Researcher: The target is steroid Delta-isomerase from Actinomadura: MPDHVHMKNVLRRYVELFNAGDPAAVADLYADDAVIEDPVGKPPVTGRAAIEEFYTAAMSSGVRLALVGEPRASYADRAAMAFTARLPGLLIEGIEVMTFDEDGRVARMEAFWGPDDFGHPTGE

The starting binder is a nanobody: QLQLVESGGGLVQAGGSLRLSCTASGSRDNMGWFRQGPGKEREFVAVIDRDDSITYYVDSVKGRFTISRDNAKNTLYLQMNSLKSEDTAVYYCAALEGPFGLFPYWGKGTRVTVSS

How does it sit?

Modeller: Every structure and binding effect here is computed, not measured. Numbering runs sequentially along each chain. In the binder's CDR3 loop, Phe100 nestles among target Tyr14, Phe18, Leu65, Phe83 and Ala85, while Pro99, Phe103 and Pro104 meet the target helix spanning Phe54 to Ser61. Binder Ile54 and Tyr56 cover the target's Pro115 to His120 loop, and binder Phe44 forms a backbone hydrogen bond with target Pro88.

Researcher: How would D52G, P99I and G101L change the interaction?

Modeller: They likely wouldn't change its predicted strength, so the baseline stays. The pose shifts: binder Ile99 leaves the helix for target Phe83 and Trp113, and binder Leu101 reaches target Leu87. Binder position 52 has no stable contact either way. Gains and losses may cancel.

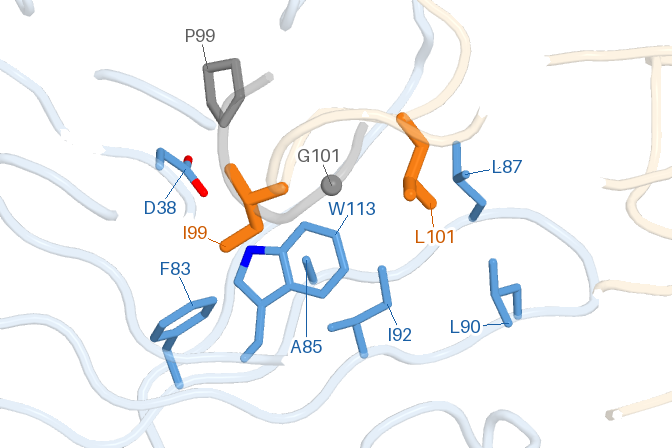
P99I and G101L near target Asp38, Phe83, Leu87 and Trp113, with old side chains gray, new ones orange and target residues blue. These views use one predicted model apiece and draw its polar contacts as dashes; a bond that most other predictions lack is treated as absent in the text.

Researcher: Do D29E, I54M and L96W hurt binding?

Modeller: Yes, predicted binding suffers. Binder Asp29 originally forms a salt bridge with target Lys42, and binder Ile54 rests on target Pro115 and Asp116. The mutant cannot be placed reliably, leaving the cause unclear.

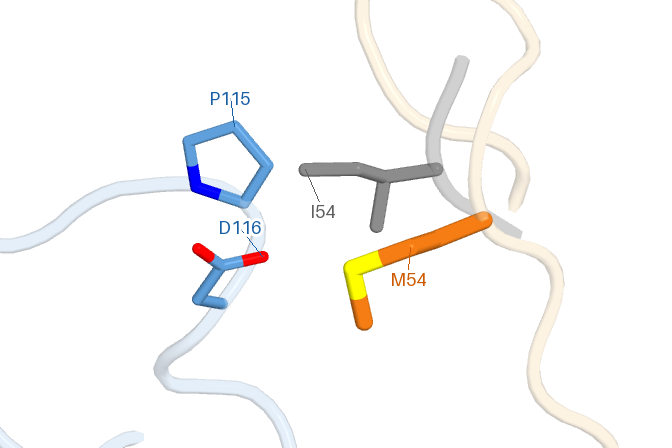
I54M beside target Pro115 and Asp116.

Researcher: What is the expected effect of Y56W?

Modeller: Essentially none is expected. Tryptophan still lies against target Phe118, Gly119 and His120, but loses tyrosine's Leu90 contact and hydrogen bonds to the target backbone. Its broader ring may compensate.

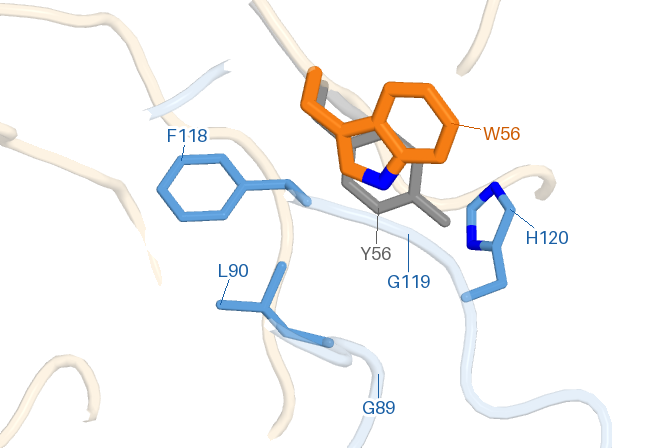
Y56W with target Leu90, Phe118, Gly119 and His120.

Researcher: How would D29P, G101L and L102G affect the interaction?

Modeller: They are predicted to weaken it. They remove the charge facing target Lys42 and the side chain against target Val63, but no dependable pose shows which change matters.

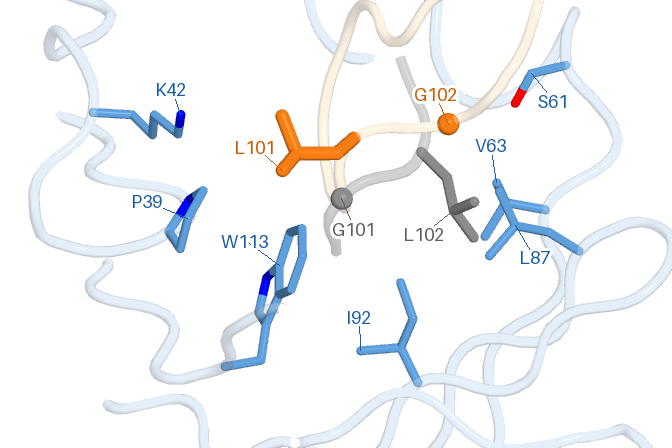
L102G and G101L near target Val63, Ile92 and Trp113.

Researcher: Do I54T, F100D and G101P harm binding?

Modeller: Yes, modelled binding falls, and the pose is uncertain. Putting a charge into binder Phe100's largely hydrophobic pocket is plausibly costly, though the other mutations may contribute.

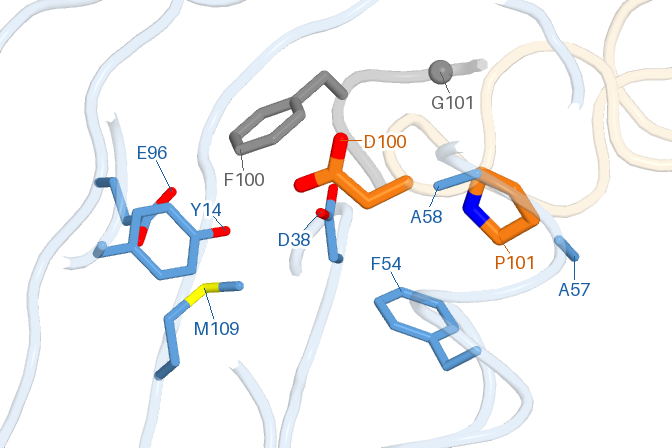
F100D and G101P laid onto the earlier pose, near target Tyr14, Asp38 and Phe54.

Researcher: What should I expect from F100L, L102A and F103P?

Modeller: Enhanced predicted binding, making this mutant the baseline. Binder Leu100 keeps target Leu65 and Phe83, gives up phenylalanine's other packing, and hydrogen-bonds through its backbone to target Asp38. Binder Ala102 retains target Val63, while position 103 moves from the helix to target Leu87. Smaller side chains may seat the loop better, but no single mutation can be credited.

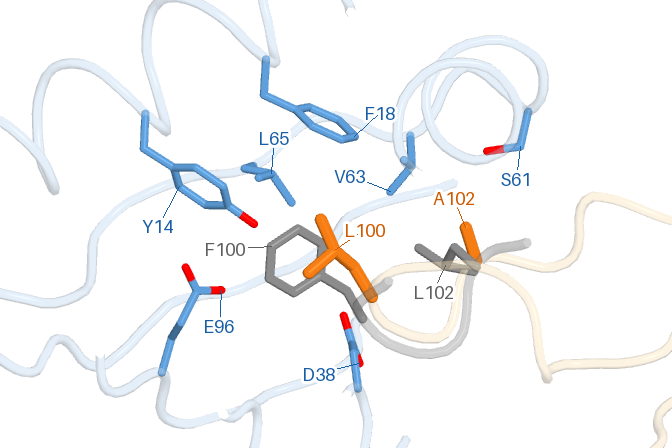
F100L and L102A near target Asp38, Val63 and Leu65.

Researcher: How would P99I alone change the interaction?

Modeller: It would weaken it, by prediction. The proline rests against target Phe54 and Ala58, whereas the mutant has no reliable placement. Proline's ring may help shape this loop.

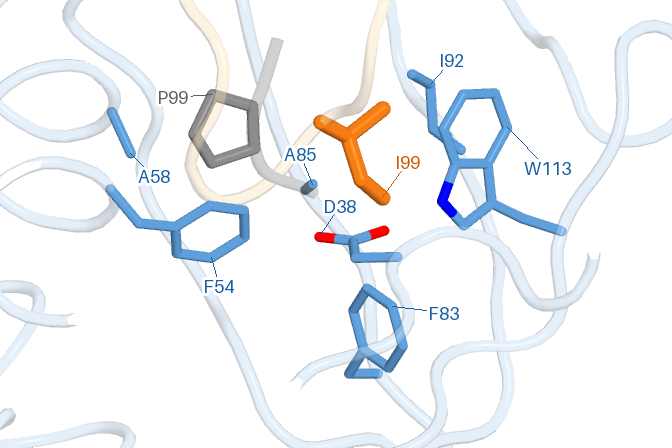
P99I near target Asp38, Phe54 and Ala58.

Researcher: Do D29N, Y56W and A102L hurt?

Modeller: Yes, computed binding drops. Neutral binder Asn29 loses the salt bridge to target Lys42, and binder Trp56 keeps target Phe118 but releases Gly119 and His120. Binder Leu102 adds target Leu87, apparently without making up the difference.

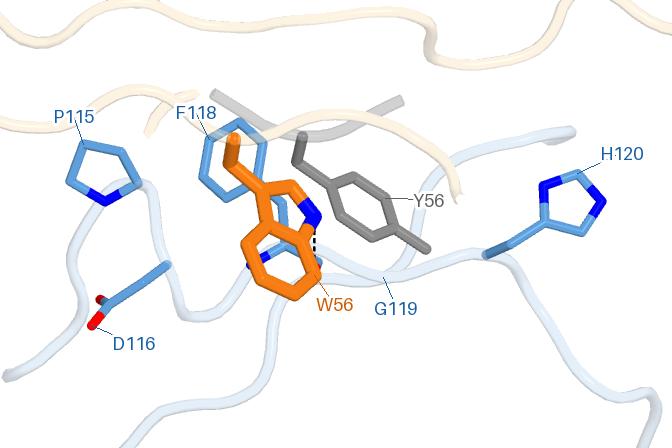
Y56W beside target Phe118, Gly119 and His120.

Researcher: What is the expected effect of Y56N, P99L and L100A?

Modeller: They are expected to diminish binding. In a shifted pose, binder Asn56 hydrogen-bonds to the target backbone at Pro115 and Phe118, and binder Leu99 adds target Phe18 and Tyr55. However, binder Ala100 loses target Leu65 and Phe83, perhaps leaving the pocket underfilled.

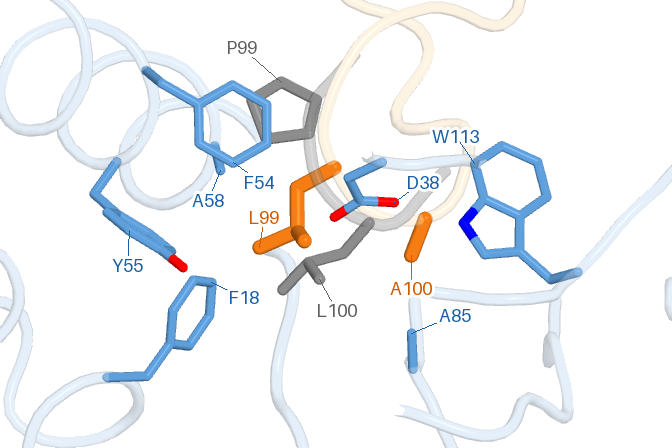
L100A and P99L near target Phe18, Asp38 and Tyr55.

Researcher: How would P99F alter the interaction?

Modeller: It is predicted to weaken it. Phenylalanine leaves target Phe54 and Ala58 for Asp38, Leu65 and Trp113. The pose shifts and binder Pro103 loses target Leu87, suggesting that the bulky ring displaces the loop.

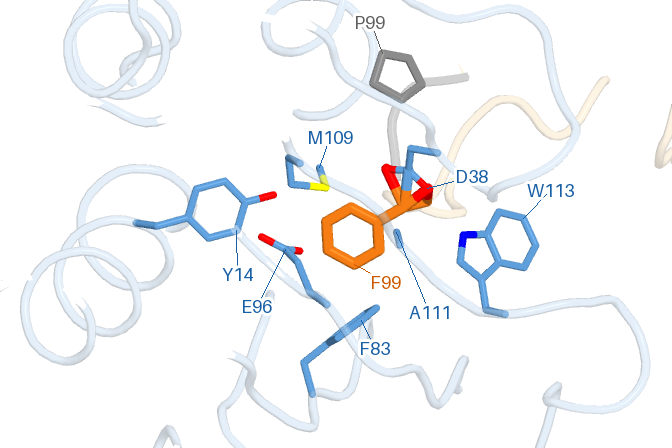
P99F near target Asp38 and Trp113, with the old binder laid onto the new pose.

Researcher: Does E97D hurt binding?

Modeller: No, predicted binding is essentially unchanged. Neither acidic residue holds a lasting target contact here, and the baseline keeps Glu97.

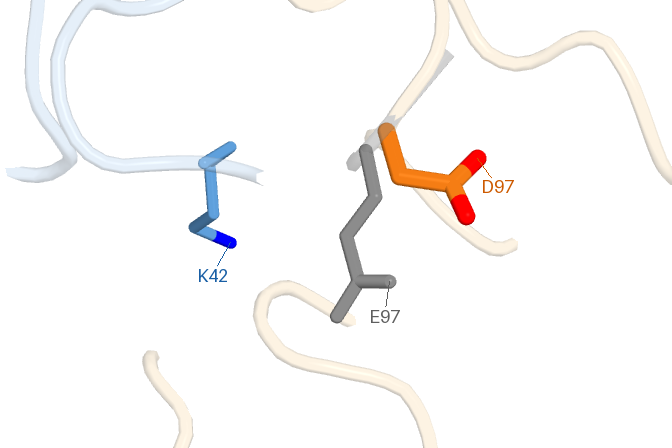
E97D near target Lys42.

Researcher: What do you expect from Y56E, G98R and G101P?

Modeller: Greatly diminished predicted binding, with no trustworthy pose. The ring against target Phe118, Gly119 and His120 disappears, as do flexible binder glycines near target Trp113. Either loss could matter.

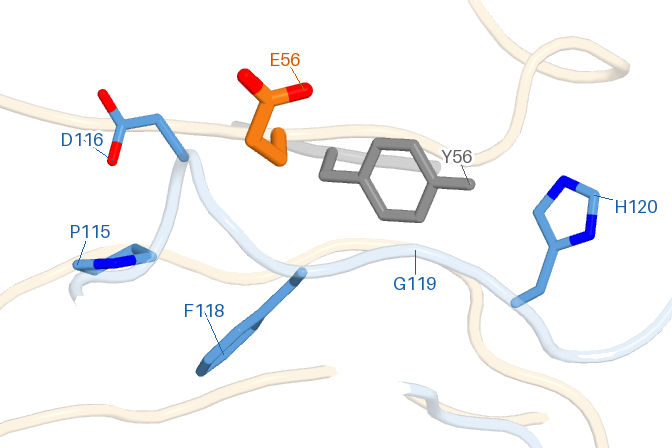
Y56E beside target Phe118, Gly119 and His120.

Researcher: How would P103H change things?

Modeller: It would weaken the modelled interaction. Histidine trades target Leu87 for Ala57, and binder Glu41 and Leu96 lose target Pro88 and Phe118, respectively. Proline's rigidity may support contacts beyond its own.

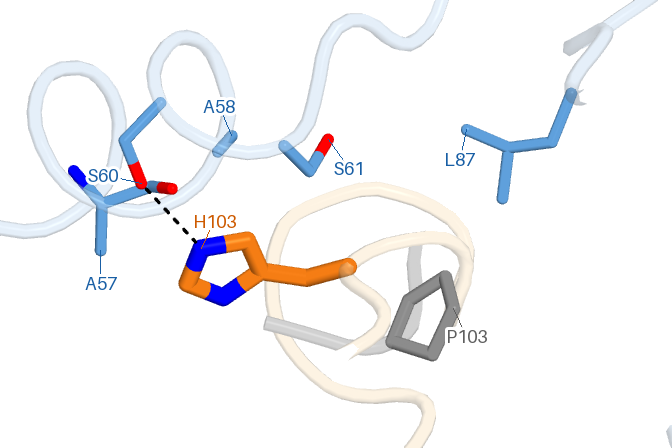
P103H near target Ala57 and Leu87.

Researcher: Does I54Y hurt binding?

Modeller: No, it is predicted to help, and it joins the baseline. Tyrosine preserves isoleucine's packing against target Pro115 and Asp116 and adds a hydrogen bond to the backbone of target Phe118. Its hydroxyl probably explains the gain.

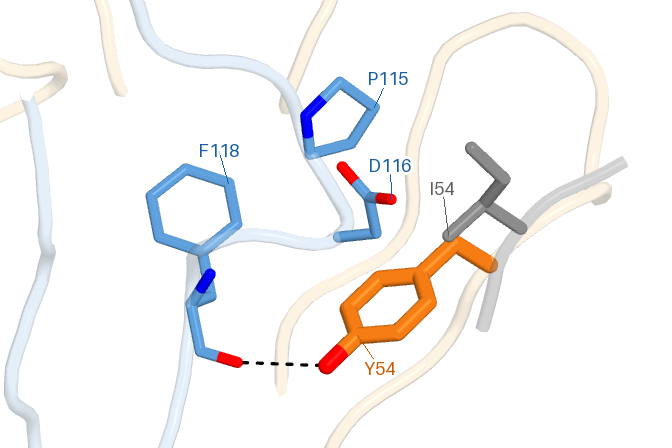
I54Y with target Pro115, Asp116 and Phe118.

Researcher: What is the expected effect of V47I, Y54V and A102W?

Modeller: Binding is expected to fall sharply. Binder Ile47 still meets target Phe118, but binder Val54 cannot make tyrosine's hydrogen bond. Binder Trp102 exchanges target Val63 for Ser61 and Leu87. The pose shifts, possibly through crowding, and binder Leu100 loses its bond to target Asp38.

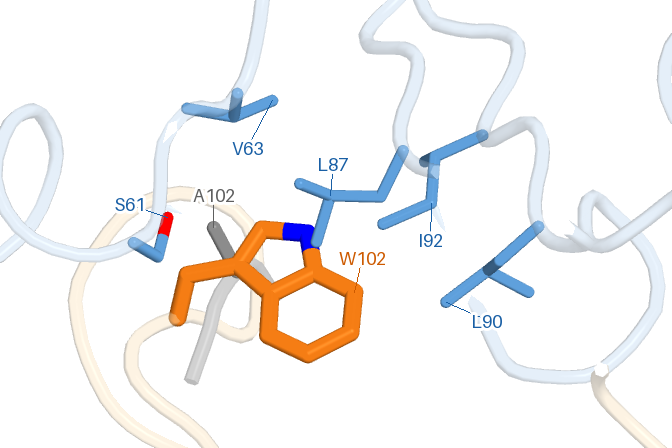
A102W near target Ser61, Val63 and Leu87.

Researcher: How would D49N, E97D and P99L change the interaction?

Modeller: They are predicted to weaken it greatly. Binder Asp97 gains a salt bridge to target Lys42, but binder Asn49 now only grazes target Pro115, and binder Leu99 abandons the helix for target Ile92 and Trp113. The shifted pose seemingly costs more than the charge pair returns.

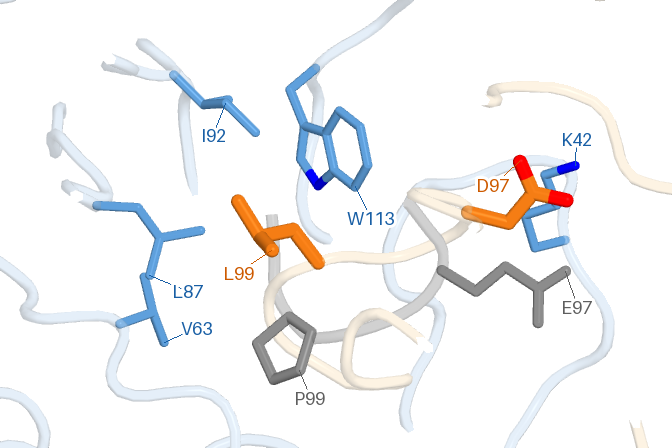
P99L and E97D near target Lys42, Ile92 and Trp113, with the old binder laid onto the new pose.

Researcher: Do P99I, G101L and P104G impair binding?

Modeller: Yes, computed binding declines. Binder Ile99 keeps target Phe54, and binder Leu101 gains packing against target Ile92, Trp113 and Phe118. Yet binder Gly104 scarcely reaches target Ala57, and binder Tyr54 loses its hydrogen bond. Added bulk may disturb neighboring contacts.

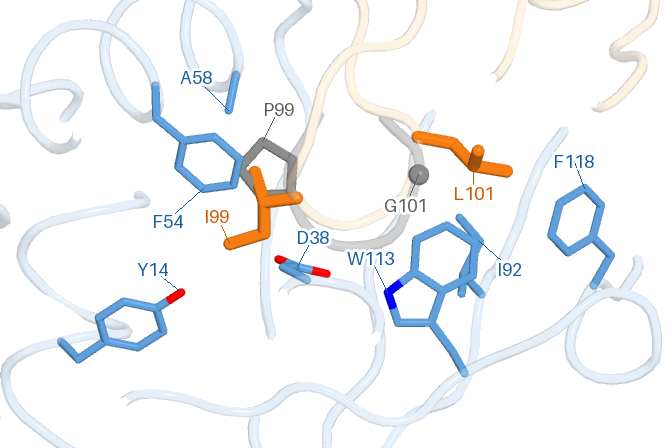
P99I and G101L near target Phe54, Ile92, Trp113 and Phe118.

Researcher: What should I expect from D29S, A102S and P104L?

Modeller: Greatly enhanced predicted binding, so this mutant becomes the baseline. Binder Leu104 extends proline's contact with target Ala57 to Phe54 and Ala58, and binder Ser102 keeps target Val63. Binder Ser29 gives up the salt bridge to target Lys42, which binder Glu97 takes over. Binder Pro103 and Trp106 gain hydrogen bonds to target Ser61. Better helix coverage is a plausible cause, though the mutations' contributions cannot be separated.

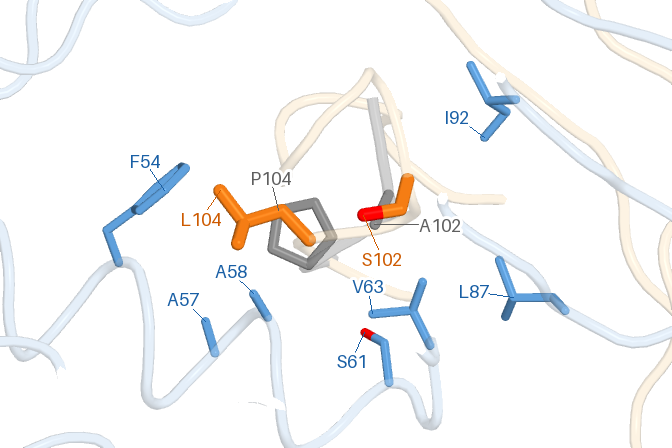
P104L and A102S near target Phe54, Ala57, Ala58 and Val63.

Researcher: Which design is best overall?

Modeller: The one carrying D29S, I54Y, F100L, L102S, F103P and P104L, with a confidently modelled interface and far better predicted binding than the start: QLQLVESGGGLVQAGGSLRLSCTASGSRSNMGWFRQGPGKEREFVAVIDRDDSYTYYVDSVKGRFTISRDNAKNTLYLQMNSLKSEDTAVYYCAALEGPLGSPLYWGKGTRVTVSS

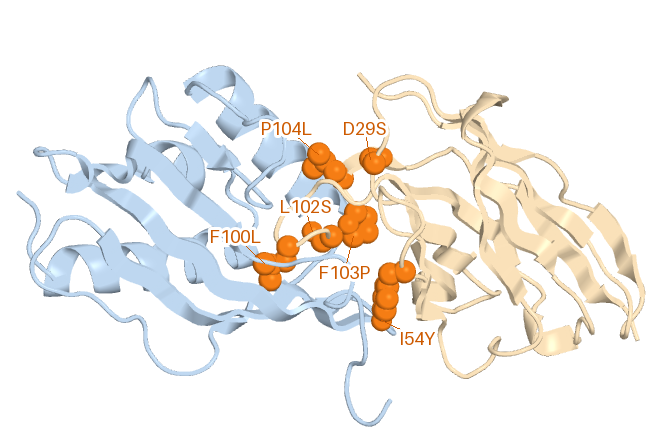
The final complex, with target pale blue, binder pale orange and side chains that differ from the start as orange spheres.

Researcher: What does this target want from a binder?

Modeller: The predictions favor a compact, mostly hydrophobic CDR3. Binder Leu100 sits among target Phe83, Ala85, Ile92 and Trp113, its backbone bonded to target Asp38. Around it, they favor binder prolines at 99 and 103, a small residue at 102, and leucine at 104 against the helix. Binder Tyr54 and Tyr56 supply rings and hydrogen bonds to the target's Pro115 to His120 loop, binder Phe44 holds target Pro88, and binder Glu97 pairs with target Lys42.

They disfavor replacing either proline with something bulkier. Mutants with alanine or aspartate at binder position 100, proline at 101, or no aromatic ring at 56 also fare worse, although each carries other mutations. Extra contacts tend not to pay when they shift the whole pose.